The surface this nanobody covers in the models is a patchwork: short stretches of strand, the loops beside them, and the helix and tail at the target's C-terminus. The target is a DUF2505 domain-containing protein from Actinomycetes. All structures and binding outcomes here are computed predictions, and none comes from an experiment.

Target sequence: MQISESFVYPAPVELVFEMMTDEDFQSQVCVATFAISHSVEITFDGPDRAAVHTSREMPTKGFPDYAKRIVGMSITANQTIVYDDPDEEGVRFGNMRISMGHAPVGLIGSIVLTPTAEDHTKVEVLGELTSSIPLIGNKIVEAAAPLVTAGIHKERETGLAWLTRV

Starting nanobody (VHH): EVQLVESGGGVVQPGGSLRLSCAASGFTISNDSLYWYRQAAGIERELIASISSDGTTVYVDSVKGRFTISRDNSENTMYLQMNSLRAEDTGLYYCARNDSGSTEIRERKAYWGQGTLVTVSS

A model of the two together, with the target as the first chain:
């Protein structure tokens, strides 16, 4: 199942990248998505290349019964985004991967930060949410997709507050 | 002297509409990004909408589809059309502009008006 989200931050791409590679910001996103516990690890290779790793223990209380039977009462979501150097237009590409611990569901995709004006940045999140479970895998993916989308929206709200705080 | 003056606030019933204006003086808005913020009692100012110099708009989810930000460079004025107003929209509404010479977003919003009060009550 494809996940596709697009939105704009009212900030230059350099500030958006600085935010996306900030440990406090990533921790706030984890908290905003109701993580039971979380960890953040960010490593840099020069000023523009970074690997952003987050691990979140997420509650399954609101999951359908069939999903809870497979994943249990909580699930560990591991997310890695690897940002490459910006291109000549200042566009930044992040390769994104999400795995769910032992659960047979994951996401592979990208996050793209595009300067659309001197002080605005378009964010595009594209990904493929898949499951390896035969027969019921599509139902698990269908149940997970709205939660992934809601998480992206929560991150956007957190980012708007971070970038515009006075 | 750089100035921003908000106007158009008032008392309105839920579901009603208001149009806020932000008149700029001492600078020309044509190259600037402009912002609307809202402050409810006891809460920090929150961004609700922005418009860039090229017309790109951003809205927070709570106002998206109900509010429309616009600019009129010939009148040096920004607007916020507010439709389908709710009680939670009550607050003091501020406009702001960036300082075009700065890359720090907080430094770029150095100029604020005094705000215009919007009250949504039945």
């Amino acid at each position: 199942m494809q996940i596709s989200e697009s939105f704009v931050y009212p900030a230059p791409v350099e500030l958006v990248f600085e935010m996306m590679t900030d440990e406090d910001f990533q921790s706030q996103v984890c908290v905003a998505t109701f993580a039971i516990s979380h960890s953040v690890e960010i490593t840099f290779d020069g000023p523009d290349r970074a690997a952003v790793h987050t691990s979140r223990e997420m509650p399954t209380k609101g999951f359908p019964d069939y999903a809870k039977r497979i994943v249990g009462m909580s699930i560990t979501a591991n997310q890695t985004i690897v940002y490459d150097d910006p291109d000549e237009e200042g566009v930044r590409f992040g390769n994104m991967r999400i795995s769910m611990g032992h659960a047979p569901v994951g996401l592979i995709g990208s996050i793209v930060l595009t300067p659309t004006a001197e002080d605005h940045t378009k964010v595009e999140v594209l990904g493929e949410l898949t499951s390896s479970i035969p027969l019921i895998g599509n139902k698990i993916v269908e149940a997970a997709a709205p939660l992934v989308t809601a998480g992206i929206h929560k991150e956007r709200e957190t980012g708007l507050a971070w970038l515009t705080r006075v | 002297e750089v100035q921003l003056v908000e106007s158009g606030g008032g008392v309105v019933q839920p579901g009603g509409s208001l149009r806020l204006s932000c008149a700029a003086s001492g600078f020309t808005i044509s190259n600037d990004s402009l912002y609307w913020y809202r402050q409810a009692a006891g809460i920090e100012r929150e961004l609700i909408a922005s418009i860039s110099s090229d017309g790109t708009t951003v809205y927070v989810d709570s106002v998206k589809g109900r509010f429309t930000i616009s600019r009129d460079n010939s009148e040096n004025t920004m607007y916020l059309q507010m439709n389908s107003l709710r009680a939670e929209d009550t607050g003091l509404y501020y406009c702001a502009r960036n300082d075009s010479g700065s890359t720090e977003i907080r430094e770029r919003k150095a100029y604020w008006g005094q705000g215009t009060l919007v009250t949504v009550s039945s």

Residues are numbered sequentially along each chain, not by an antibody scheme. Each step makes one or more replacements in the current lead and is judged against it. The first lead is the starting nanobody, which the model cannot place on the target with confidence.

Step 1, E104S in CDR3, gives a predicted loss. The replacement trades a long acidic side chain for a small neutral one. Neither version settles into a reliable position on the target, so there are no contacts to explain the difference, and the starting design stays.

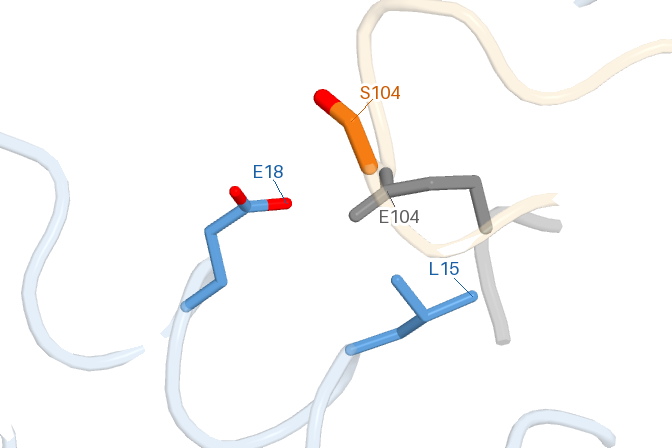
The binder's E104S is overlaid near target Leu15 and Glu18, with the old side chain gray, the new one orange and target residues blue, as in all the close-ups. The close-ups each come from a single predicted structure, whose polar contacts are dashed; some don't hold up in repeat predictions, and the text doesn't count them.

In step 2, T56N in CDR2 is disfavored by the calculation. An amide takes the place of a branched hydroxyl side chain, but the binding geometry is uncertain both before and after, and the cause remains open. The binder keeps Thr56.

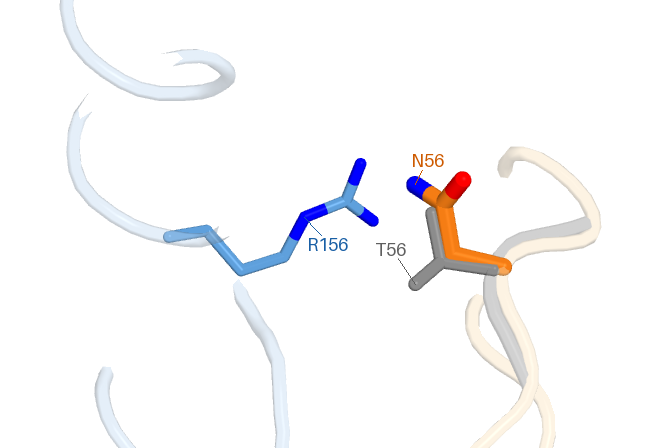
An overlay shows the binder's T56N near target Arg156.

With D32Y in CDR1, step 3 yields a nanobody that is more likely to bind, by the model. The complex now has a defined arrangement, in which the new tyrosine just grazes Glu118 in a target loop. So light a contact is unlikely to be the whole explanation. That loop also carries Asp119, and removing a negative charge from the facing binder surface may matter more than adding the ring. This variant becomes the current lead.

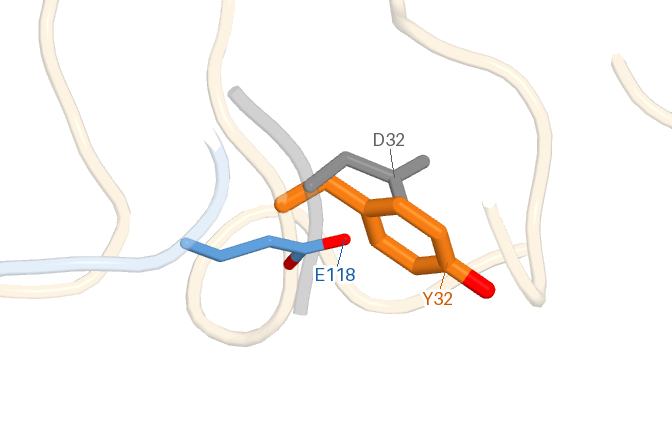
The binder's D32Y is shown beside target Glu118.

Step 4 combines S52N in CDR2 with S102Y in CDR3, for a large predicted loss. In the current lead, Ser52 rests against target His120 and Ser102 brushes target Asp119. With both enlarged, the model no longer finds a dependable fit. Crowding near the target's acidic loop is plausible, although the pair does not reveal which replacement is responsible. Both are dropped.

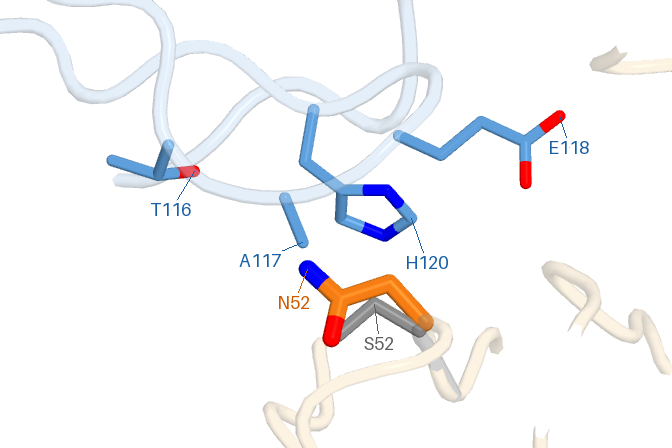
The binder's S52N is overlaid beside target Thr116, Ala117, Glu118 and His120.

V58P in CDR2 and R108F in CDR3, paired in step 5, are predicted to destabilize the complex greatly. Binder Val58 had lain against target Val8 and Pro10, while binder Arg108 had touched target Pro12 and formed a salt bridge with target Asp119. The variant cannot be placed reliably. Proline may distort the CDR2 backbone, and phenylalanine cannot pair with a carboxylate, so either could be costly. Neither is kept.

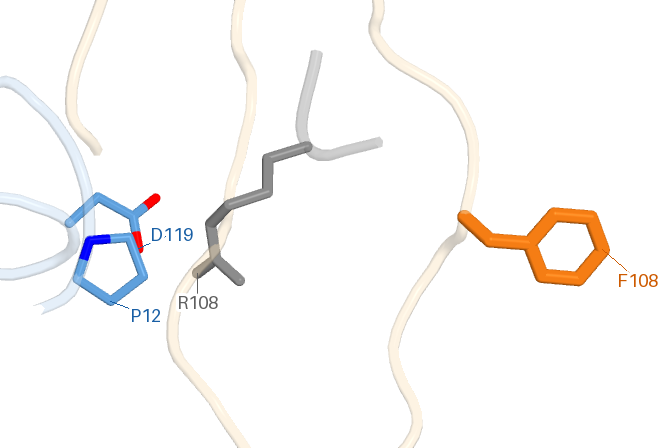
An overlay shows the binder's R108F with target Pro12 and Asp119.

Step 6 puts N98F and S102F into CDR3, and the result is predicted to bind more tightly. Binder position 98 gives up a hydrogen bond to target Asp119 and instead lays its ring against Val166 at the target's C-terminus. Binder position 102 loses its faint touch on that aspartate and has no consistent partner, while the binder's Arg108 gains contact with target Leu15. Added nonpolar packing is a reasonable explanation, though neither phenylalanine can be credited alone. Both enter the current lead.

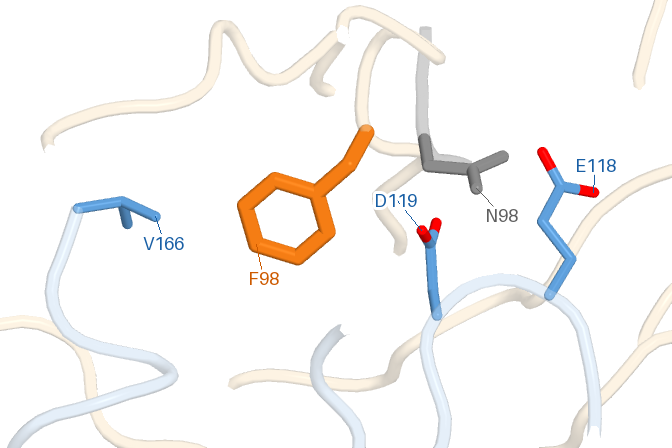
The binder's N98F is shown with target Glu118, Asp119 and Val166.

After N31W in CDR1 and S50Y in CDR2, step 7 leaves the nanobody far less likely to bind, by the model. Binder Asn31 had only skimmed target Glu118, but binder Ser50 had hydrogen-bonded to target His120. With large aromatics at both sites, no convincing arrangement emerges. Tyrosine may be too long for the serine's place, though the tryptophan could also contribute. The lead is unchanged.

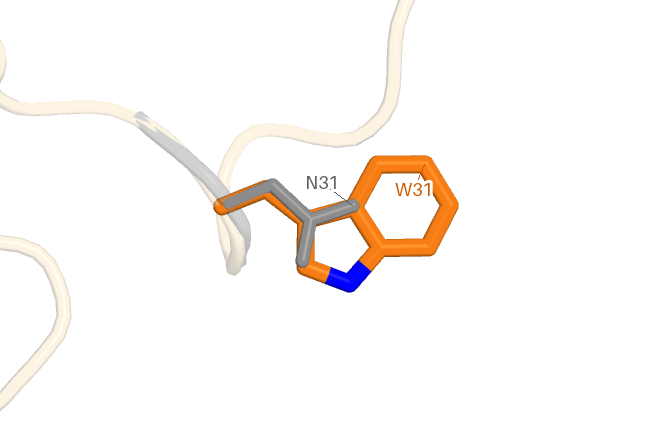
The binder's N31W appears in an overlay, with no target residue near enough to draw.

Step 8 returns to E104S in CDR3, and this time it is a predicted gain. Binder Glu104 had no persistent partner, whereas the serine lightly touches target Leu15 and Glu18. Elsewhere, the backbone of binder Ser33 gains a hydrogen bond to target Glu118. Removing a carboxylate near target Glu18 may relieve repulsion. Since the same replacement is disfavored in step 1, that benefit seems to depend on the rest of the nanobody already holding a defined position. Ser104 is carried forward.

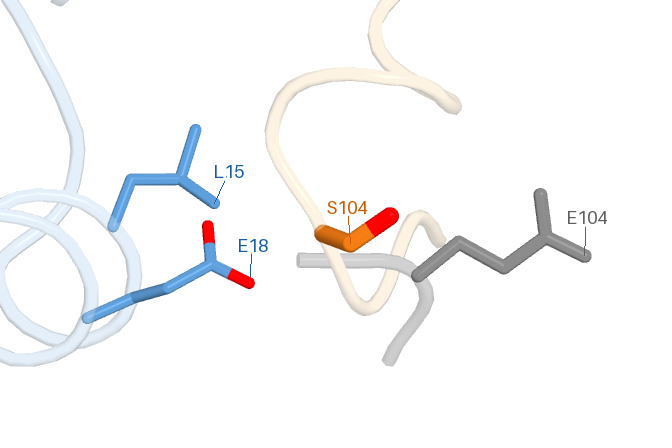
The binder's E104S is overlaid next to target Leu15 and Glu18.

The calculation disfavors step 9, S52T in CDR2 with I105D in CDR3. The threonine keeps the contact with target His120 and adds target Ala117, but the aspartate loses both the isoleucine's packing against target Leu163 and its backbone hydrogen bond to target Glu18. Other contacts shift too. Binder Ser53 gains hydrogen bonds to target Glu118 and binder Tyr35 meets target His120, while binder Ser33 loses a hydrogen bond to each of those residues and binder Thr56 leaves target Val8. An acid between a leucine and a glutamate looks poorly matched, though the threonine may share the blame. Both are discarded.

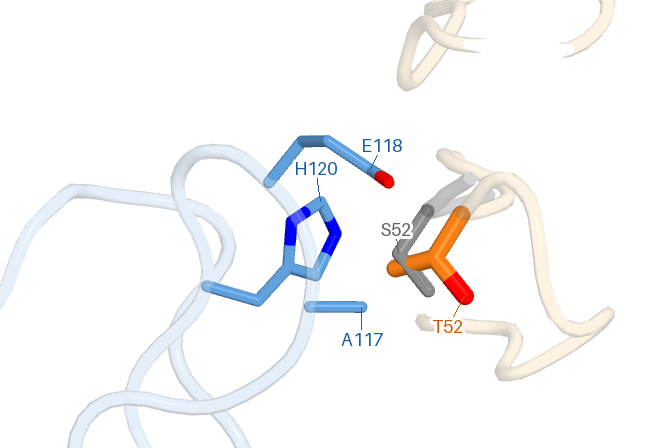
The binder's S52T is shown against target Ala117, Glu118 and His120.

Y35M in CDR1, alone in step 10, brings a large predicted loss. The tyrosine had packed against target Pro10 and hydrogen-bonded to its backbone, whereas methionine makes no lasting contact. The binder also loses hydrogen bonds from Ser33 to target Glu118 and from Ser50 to target His120, along with Tyr37's packing against target Val166. A new backbone hydrogen bond from binder Asp61 to target Glu157 evidently does not compensate. The rigid ring and its hydroxyl probably help seat this whole face, and Tyr35 stays.

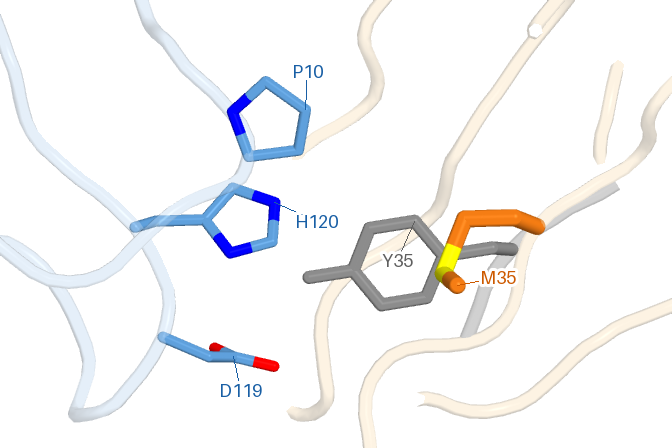
The binder's Y35M is shown with target Pro10, Asp119 and His120.

Step 11 makes S50N in CDR2, and the variant is predicted to bind more weakly. Locally it looks acceptable, since asparagine retains the hydrogen bond to target His120 and adds packing against target Pro10. However, binder Ser33 loses its backbone hydrogen bond to target Glu118, and binder Arg108 parts from target Leu15. The larger side chain may nudge the nanobody out of register, gaining a contact at the expense of others. Serine is retained.

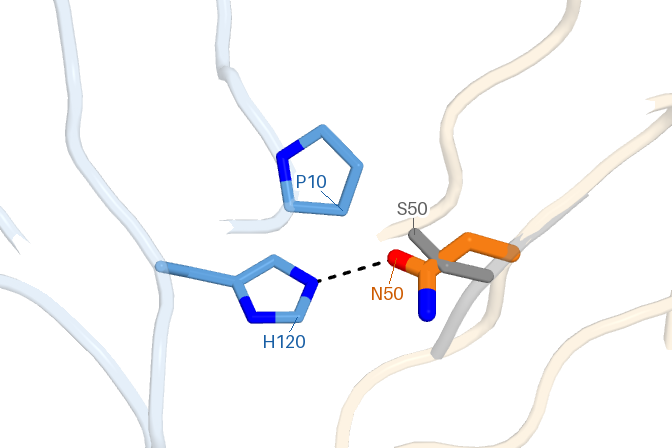
The binder's S50N is shown beside target Pro10 and His120.

In step 12, V58N in CDR2 is strongly disfavored by the calculation. Valine had covered target Val8 and Pro10, and with asparagine the placement of the nanobody becomes uncertain. The two side chains are similar in size, so the likely problem is polarity: an amide gives up water and finds little to bond with on a hydrophobic patch. The lead keeps its valine.

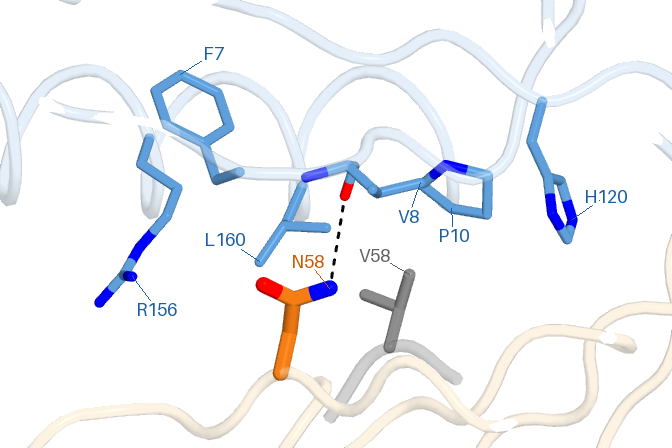
The binder's V58N is shown among target Val8, Pro10, His120, Arg156 and Leu160.

Step 13 joins S33N in CDR1 to R108S in CDR3 and is predicted to destabilize the complex severely. In the current lead, Ser33 hydrogen-bonds with target Glu118 and His120. The lead's Arg108 ties several target segments together, bonding to the backbones of Pro10 and Leu163, lying against Ala11 and Leu15, and pairing with Asp119. No trustworthy pose remains in the variant, which is set aside. Serine has neither the reach nor the charge of arginine, but this pair cannot isolate that effect.

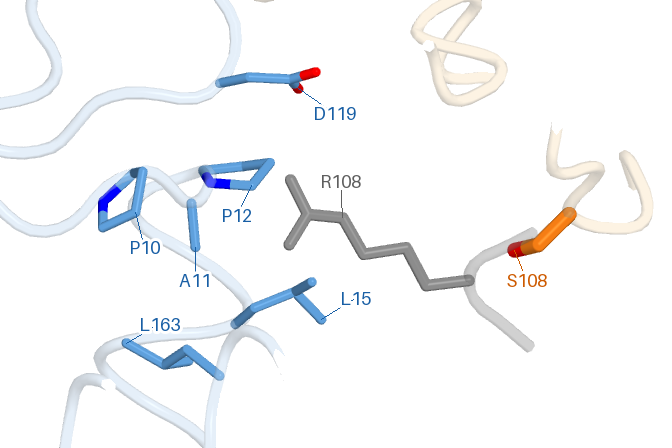
The binder's R108S is overlaid among target Pro10, Ala11, Pro12, Leu15, Asp119 and Leu163.

Pairing S33N in CDR1 with S52Y in CDR2, step 14 also produces a large predicted loss. Both binder serines had contacted target His120, and once they are enlarged the model cannot settle on a binding geometry. There may be too little room around the histidine, particularly for a tyrosine ring. The current lead stands.

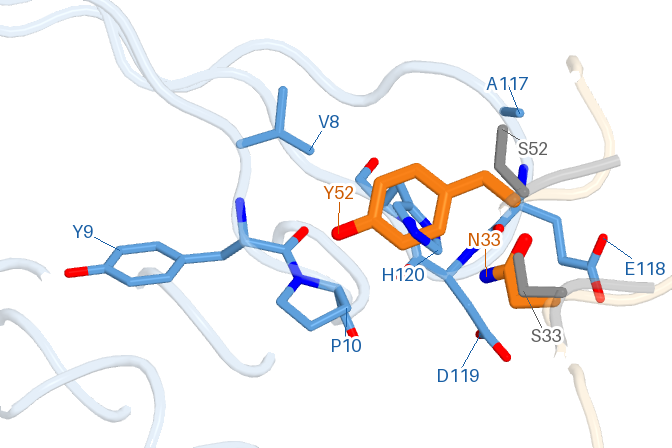
An overlay shows the binder's S52Y and S33N near target Pro10, Ala117, Glu118, Asp119 and His120.

Step 15, S33I in CDR1, makes the nanobody much less likely to bind, by the model. Serine's hydrogen bonds to target Glu118 and His120 give way to an ill-defined complex. Isoleucine is branched and has no polar group, so it probably fits this polar site poorly in both shape and chemistry. It is not adopted.

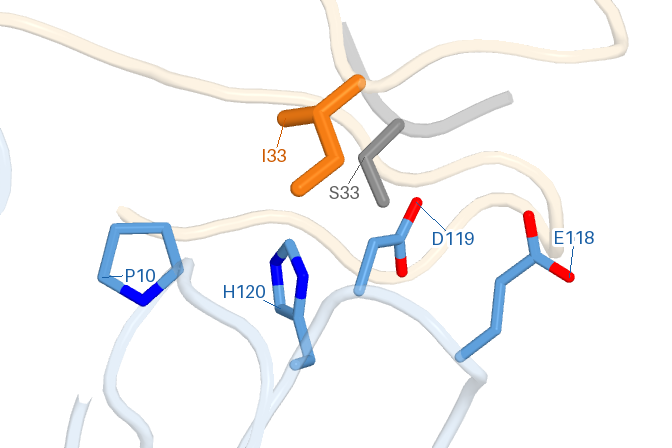
The binder's S33I is overlaid near target Pro10, Glu118, Asp119 and His120.

In step 16, S33N in CDR1 with V58I in CDR2 is favored by the calculation. Isoleucine keeps valine's contacts with target Val8 and Pro10 and extends to Leu160 on the target helix. Asparagine preserves the hydrogen bond to the backbone of target Glu118 but gives up serine's other bonds. The binder gains hydrogen bonds from Ser53 to target Glu118 and from the Asp61 backbone to target Glu157, and its Ile105 meets target Thr164. It loses the hydrogen bonds from Tyr35 to target Pro10 and from Ser50 to target His120, as well as Thr56's contact with target Val8.

Fuller coverage of the hydrophobic patch is an attractive explanation, although neither replacement is tested alone. Asn33 is at least tolerated here, which points suspicion toward its partners in steps 13 and 14. Both replacements are kept.

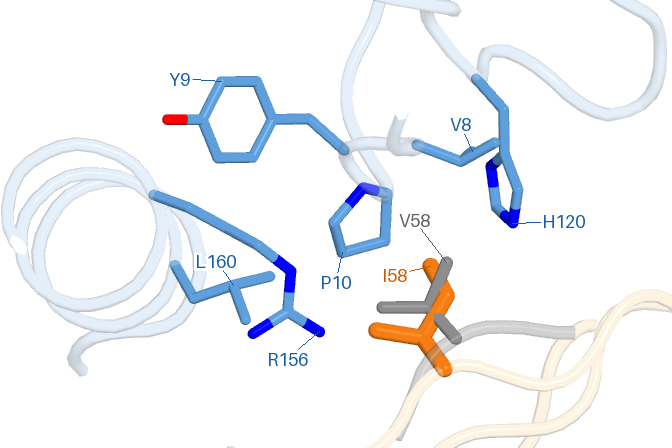
The binder's V58I is shown among target Val8, Pro10, His120, Arg156 and Leu160.

This variant is the best of the series and, by the model, far more likely to bind than the start. It carries D32Y, S33N, V58I, N98F, S102F and E104S.

Final sequence: EVQLVESGGGVVQPGGSLRLSCAASGFTISNYNLYWYRQAAGIERELIASISSDGTTIYVDSVKGRFTISRDNSENTMYLQMNSLRAEDTGLYYCARFDSGFTSIRERKAYWGQGTLVTVSS

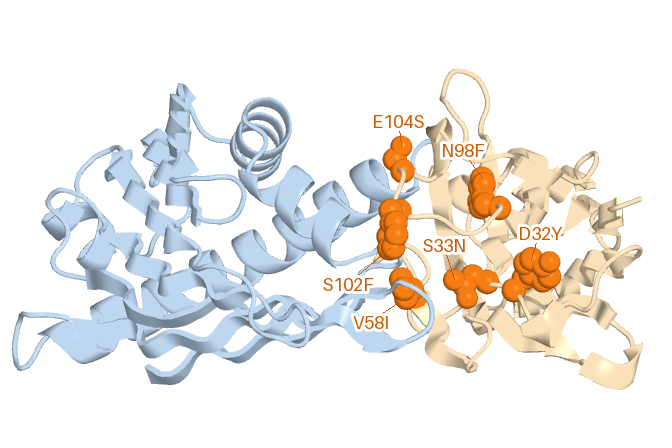
The whole final complex is shown with the target pale blue, the binder pale orange and the side chains that differ from the start as orange spheres.

Against this target, the predictions favor nonpolar cover in two areas. The target's Val8, Pro10 and Leu160 suit a branched hydrophobic residue at binder position 58, with isoleucine in the best design and asparagine strongly disfavored. The target's C-terminal Thr164 and Val166 are covered by the binder's Tyr37, Leu47, Phe98, Ile105 and Trp112, so framework and CDR3 share that job. Binder Phe102 adds packing against target Pro12, and binder Asp61 forms a salt bridge with target Arg156.

Around target Glu118 and His120, the calculations prefer compact, neutral polar side chains on the binder: serine or asparagine at 33, and serine at 50 and 52, with Ser53 supplying a further hydrogen bond. They support keeping the binder's Tyr35, even though its hydrogen bond is absent from the final model, and probably Arg108, which is changed only in pairs. The things to avoid appear to be bulk near target His120, polar replacements at the hydrophobic contacts, and acidic residues at binder positions 32, 104 and 105, which lie near the target's own carboxylates.